Researcher: The target is bacterial 3-dehydroquinate dehydratase.

Target sequence: MLGPASGRCRPVGEVVQILVIHGPNLNLLGRREPDVYGTQTLADIDADLASAAKGFGVEVEPFQSNHEGELIDRIQESMGHASGILINPGGLTHTSVALRDALLATSLPVVEVHLSNVYAREAFRQHSYVSPVALGVVSGLGADGYRFGLEALVKRLRATQS

Starting minibinder: MKEFKSKEEALKELEELLKEWEEFVEENPGEEFDFARLMARIIKRRIEMVKKNEVNLRGVKISIEQSKEYLEEMRRKAEKLKQ

All structures and binding outcomes here are computed predictions, not measurements.

In the binder's second helix, Leu38 packs against the target's Glu59. What does Leu38Pro do?

Modeller: The predicted effect is strongly negative, and no reliable binding pose emerges. Proline lacks a backbone amide hydrogen and probably distorts this helix.

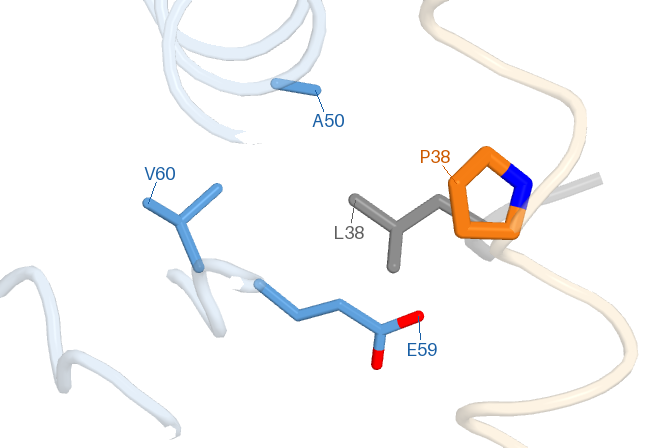
Leu38Pro overlaid on the parent's pose, with the old side chain gray, the new one orange, and target Ala50, Glu59 and Val60 blue. Dashes in these pictures mark polar contacts in a single prediction; a bond that most other predictions lack is treated as absent in the text.

Researcher: Binder Phe35, on that helix, lies against target Asp46, Ala47 and Ala50. What about Phe35Tyr?

Modeller: It scores far below the parent sequence. Tyrosine touches the same residues, so the contacts don't explain the drop. Its hydroxyl may be hard to accommodate beside the alanines.

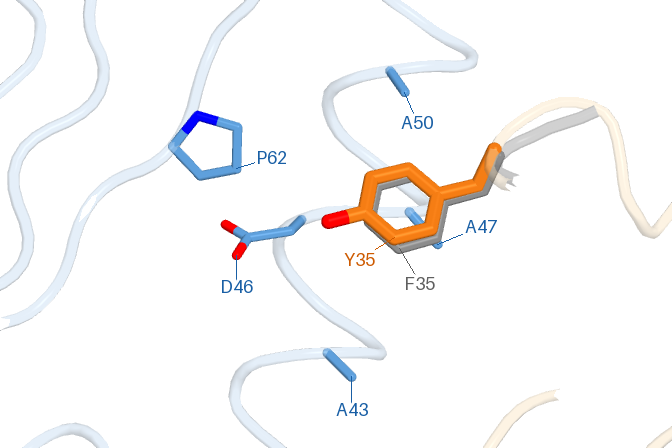
Phe35Tyr with target Asp46, Ala47 and Ala50.

Researcher: Ser63, in the binder's third helix, grazes target Phe63. How does Ser63Gln fare?

Modeller: The modelled interface deteriorates, although glutamine packs on the target's Phe63 and hydrogen-bonds to its Glu61. Perhaps fitting the longer side chain costs more than those contacts return.

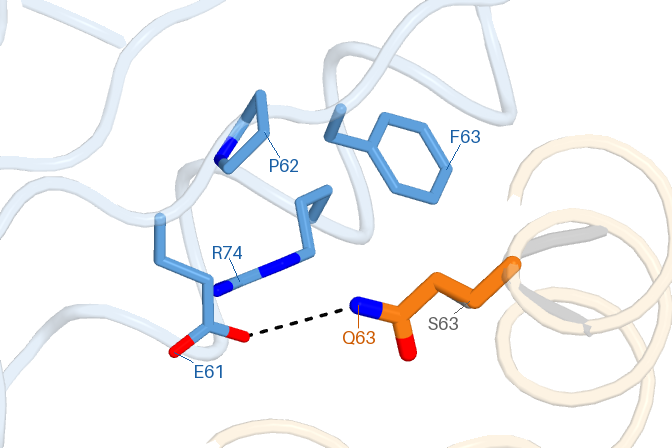
Ser63Gln with target Glu61 and Phe63.

Researcher: Further along, binder Glu69 only brushes target Arg31. What happens with Glu69Gly?

Modeller: Predicted binding is about the same. Glycine makes no lasting contact, which suggests the glutamate contributes little directly.

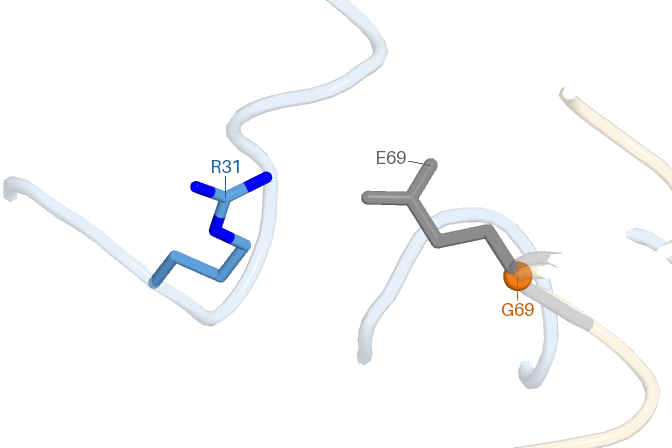
Glu69Gly with target Arg31.

Researcher: And Phe35His, replacing the binder ring that rests on target Asp46, Ala47 and Ala50?

Modeller: It is expected to be a much weaker binder, with no dependable pose. Histidine and tyrosine are both more polar than phenylalanine, so this patch seems to favor a nonpolar ring.

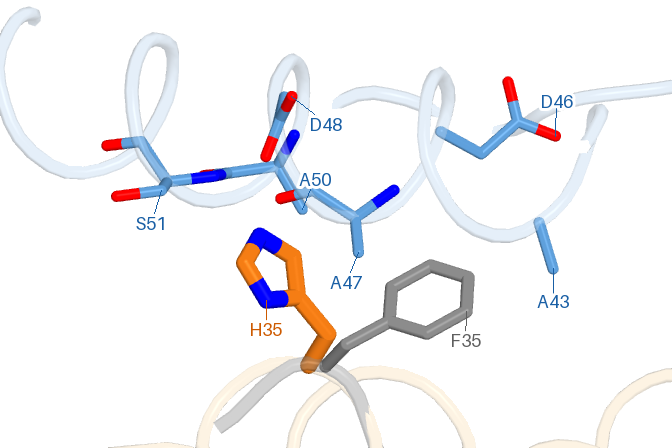
Phe35His overlaid on the parent's pose, with target Asp46, Ala47 and Ala50.

Researcher: Glu69Lys reverses the binder's charge at that light touch with target Arg31. What follows?

Modeller: The predicted effect is strongly negative. Lysine has no steady target contact, while binder Arg58 gains a salt bridge to target Glu70. Repulsion from Arg31 could explain why lysine hurts and glycine doesn't, but the contacts don't establish that.

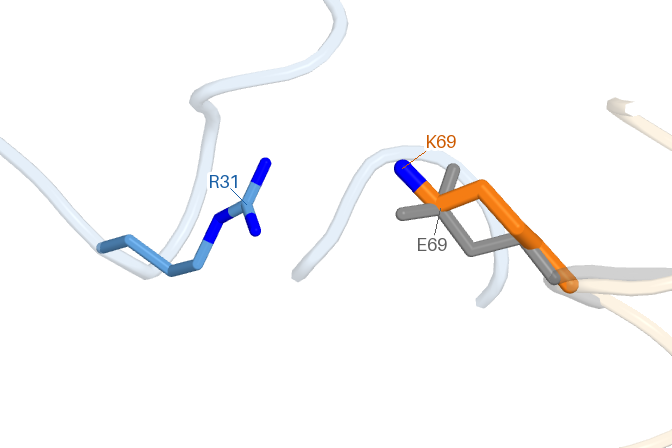
Glu69Lys with target Arg31.

Researcher: Ile42, in the binder's second helix, packs on target Glu61. What does Ile42Asn do?

Modeller: It is predicted to improve binding, and joins the parent sequence. Asparagine keeps that packing and hydrogen-bonds to the backbone of target Val60, so its amide probably satisfies an exposed strand edge. Binder Leu38 also gains packing on Val60, and binder Glu54 a hydrogen bond to target His81.

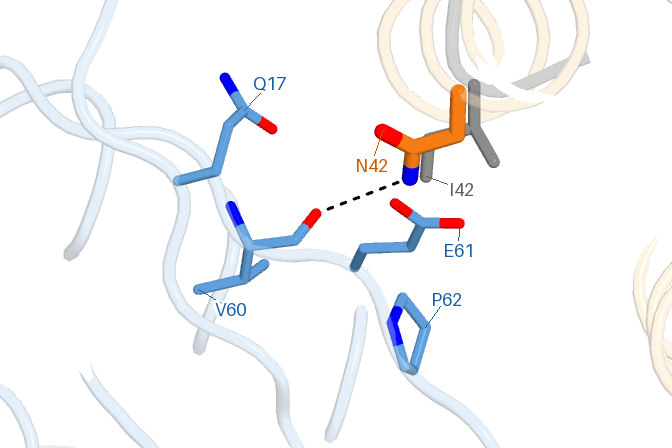
Ile42Asn with target Val60 and Glu61.

Researcher: On the same helix, binder Met49 rests against target His81. How about Met49Arg?

Modeller: The modelled interface improves, so this edit is carried forward too. Arginine still packs on His81 and forms salt bridges with target Glu61 and Glu77, which apparently outweigh the nearby positive charge of target Arg74. Binder Asn56 trades its backbone hydrogen bond with Glu77 for a hydrogen bond to target Asp73.

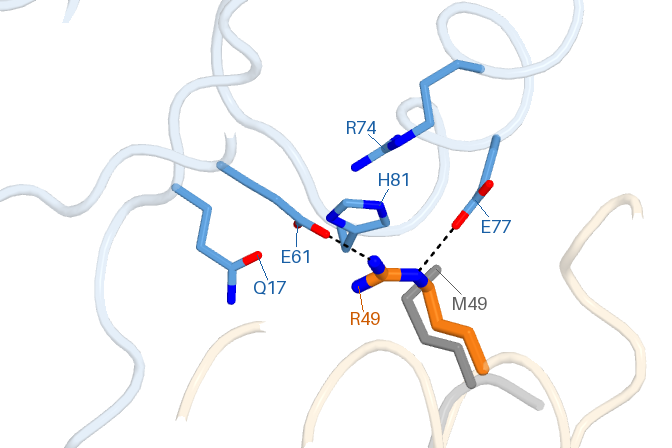
Met49Arg with target Glu61, Arg74, Glu77 and His81.

Researcher: Binder Arg45 packs on target Gln17 and forms a salt bridge with target Glu59. What about Arg45Met?

Modeller: This variant scores below the parent sequence. Methionine retains the packing but cannot make the salt bridge, and binder Asn42 loses its bond to the target backbone. Both losses probably matter.

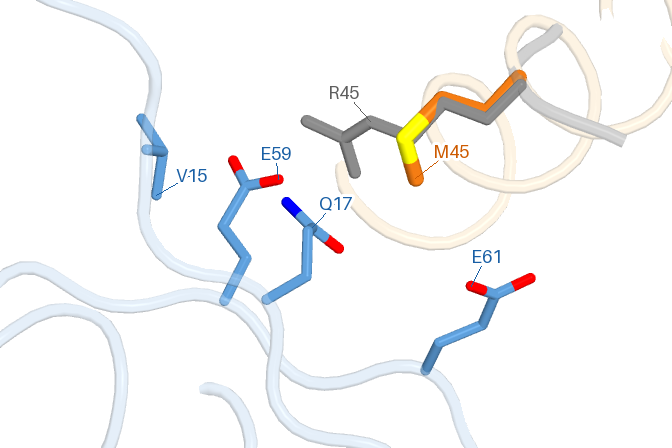
Arg45Met with target Gln17 and Glu59.

Researcher: Binder Asn42 bonds to the backbone of target Val60 and packs on target Glu61. How does Asn42Asp compare?

Modeller: It is predicted to impair binding severely. The backbone bond disappears, as does the salt bridge from binder Arg49 to target Glu77. Aspartate has asparagine's shape, but its side chain cannot donate a hydrogen bond and likely repels Glu61.

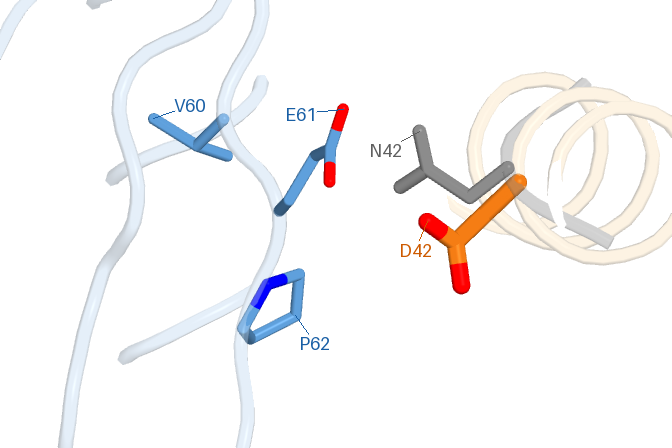
Asn42Asp with target Val60 and Glu61.

Researcher: In the binder's third helix, Arg58 packs on target Glu70 and pairs with its charge. What does Arg58Gln change?

Modeller: Predicted binding hardly moves, though glutamine only skims Glu70. That salt bridge appears dispensable, perhaps because water competes for both charges.

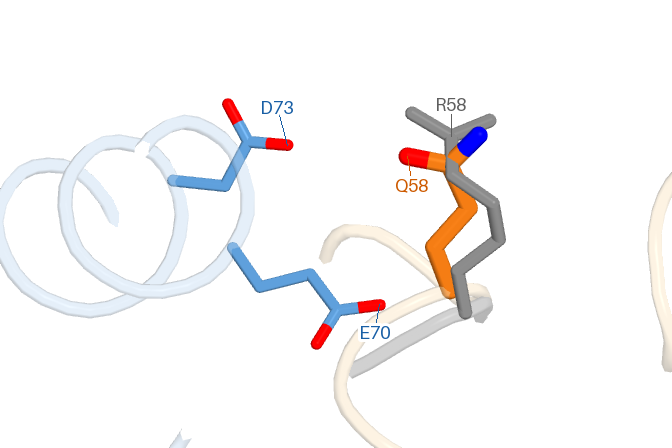
Arg58Gln with target Glu70.

Researcher: Next door, binder Gly59 makes faint contact with target Phe63 and Glu70. And Gly59Val?

Modeller: This is expected to be a stronger binder, and becomes the parent sequence. Valine packs on target Phe63, Asp73 and Arg74, plausibly filling space that glycine leaves empty. Binder Arg46 also picks up a salt bridge to target Glu61, and binder Glu54 packs on target His81.

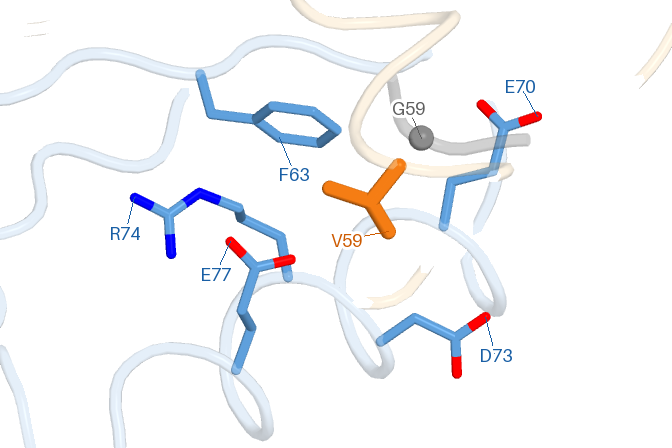
Gly59Val with target Phe63, Asp73 and Arg74.

Researcher: With binder Val59 against target Phe63, Asp73 and Arg74, what does Val59Ile do?

Modeller: It scores level with the parent, so valine stays. Isoleucine also reaches target Glu70, but binder Arg49 loses its bridge to target Glu77, and binder Asn56 its bond to Asp73. Valine seems to supply enough bulk.

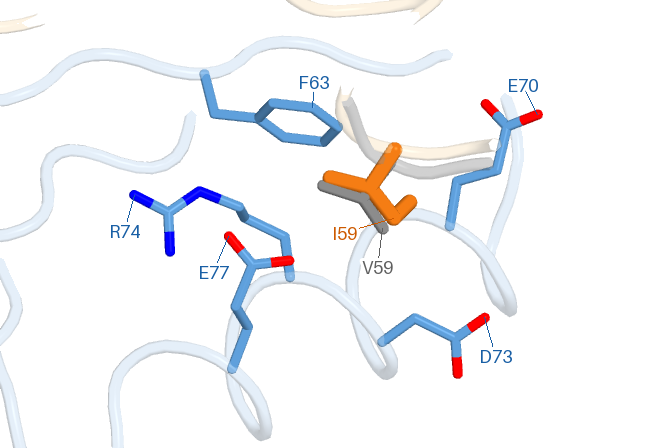
Val59Ile with target Phe63, Glu70, Asp73 and Arg74.

Researcher: Lys5, in a loop near the binder's start, has no stable target contact. What about Lys5Glu?

Modeller: The predicted effect is neutral. Glutamate makes no stable contact either, so this charge is probably too remote to matter.

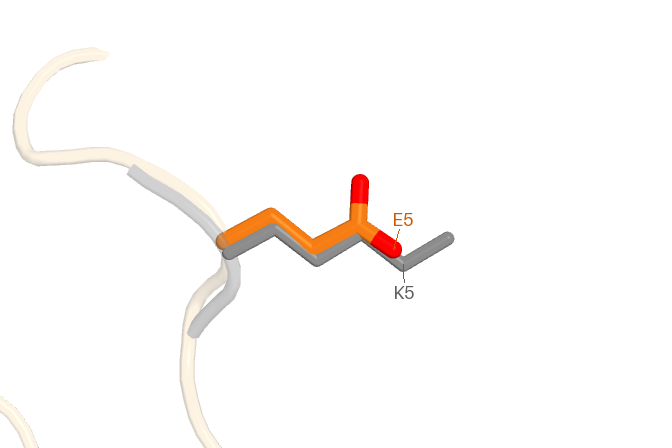
Lys5Glu, with no target residue close enough to draw.

Researcher: Val55, in the loop between the binder's second and third helices, packs on target Glu77. How does Val55Ser fare?

Modeller: The modelled interface is about as good as before. Serine hydrogen-bonds to Glu77 while binder Arg49 loses its salt bridge there, so the changes may cancel.

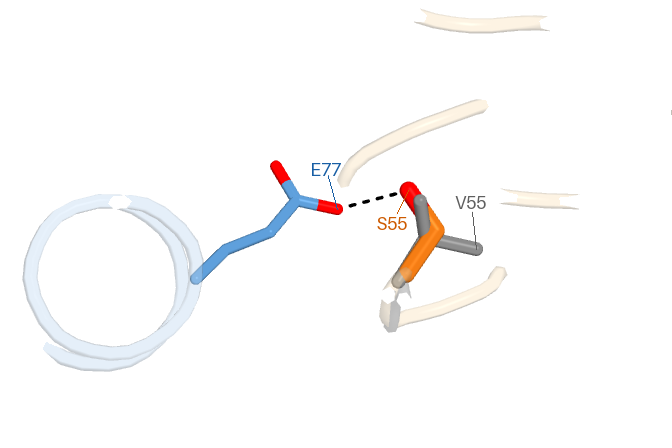
Val55Ser with target Glu77.

Researcher: Binder Glu48 sits in the second helix without consistently touching the target. And Glu48Asp?

Modeller: No real change in binding is predicted. Aspartate keeps the charge and likewise finds no steady partner.

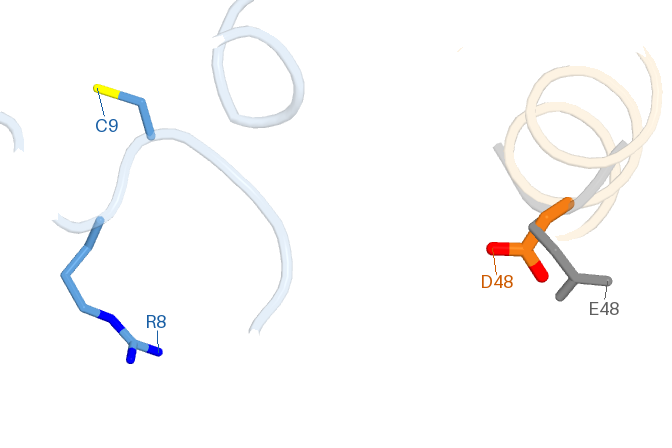
Glu48Asp with target Arg8 and Cys9.

Researcher: Glu73, in the binder's third helix, packs on and hydrogen-bonds to target Thr41, close to the like-charged target Asp44. What does Glu73Tyr do?

Modeller: It scores much like the parent. Tyrosine packs on target Ala43 and Asp44 and hydrogen-bonds to the latter. Those gains may be offset by losing the Thr41 contacts and binder Lys77's salt bridge to Asp44.

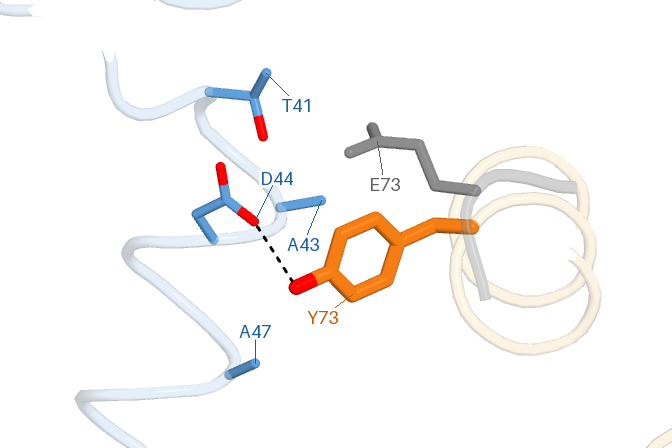
Glu73Tyr with target Thr41, Ala43 and Asp44.

Researcher: Binder Gln66 packs on target Phe63 and Gln64 and hydrogen-bonds to the Gln64 backbone. What about Gln66Asn?

Modeller: Predicted binding is essentially unchanged. The shorter amide keeps the backbone bond but gives up the packing. Binder Ser63 now packs on target Phe63, and binder Glu73 on target Ala43, which may compensate.

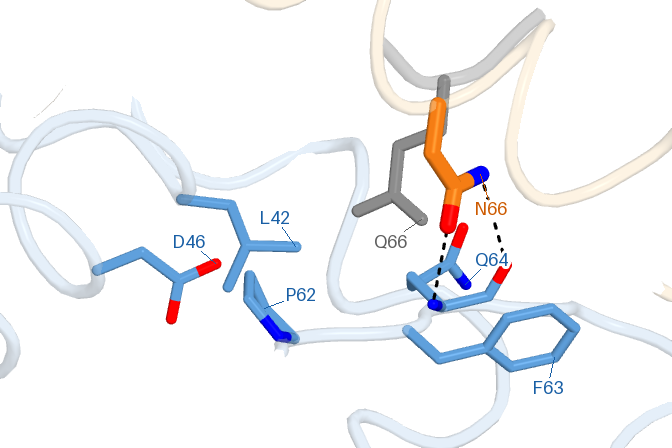
Gln66Asn with target Phe63 and Gln64.

Researcher: Which design comes out best overall?

Modeller: The one carrying Ile42Asn+Met49Arg+Gly59Val. It scores far above the starting design, and its interface is predicted with confidence.

Final sequence: MKEFKSKEEALKELEELLKEWEEFVEENPGEEFDFARLMARNIKRRIERVKKNEVNLRVVKISIEQSKEYLEEMRRKAEKLKQ

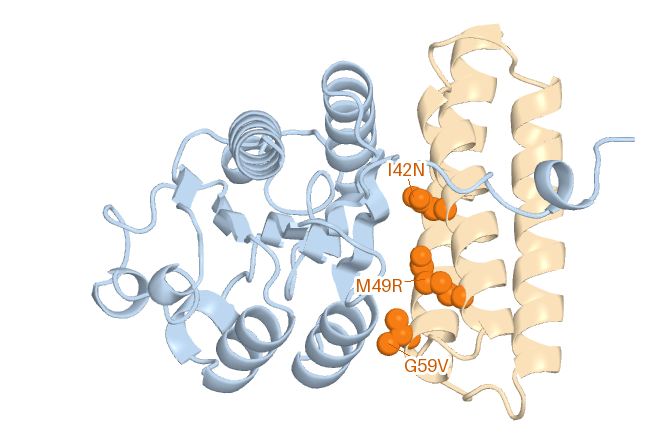
The final complex, with the target pale blue, the binder pale orange and the changed side chains as orange spheres.

Researcher: What does this target want from a binder?

Modeller: The predictions favor an unbroken second helix, with Phe35 on the target's Asp46, Ala47 and Ala50, and Leu38 packed beside it. They favor a neutral amide at binder position 42 to meet the backbone of target Val60, and arginines at binder positions 45 and 49 facing the target's acidic Glu59, Glu61 and Glu77. On the third helix, they prefer valine or isoleucine at position 59, against target Phe63, Asp73 and Arg74.

Binder Asp34, Arg41, Arg46, Ile62 and Tyr70 also line the modelled interface, but no variant tests them. Binder positions 5, 48, 55, 58, 66 and 73 each tolerate the substitution tried.

In the binder, the predictions argue against proline at 38, a more polar ring at 35, negative charge at 42, losing the positive charge at 45, glutamine at 63 and lysine at 69.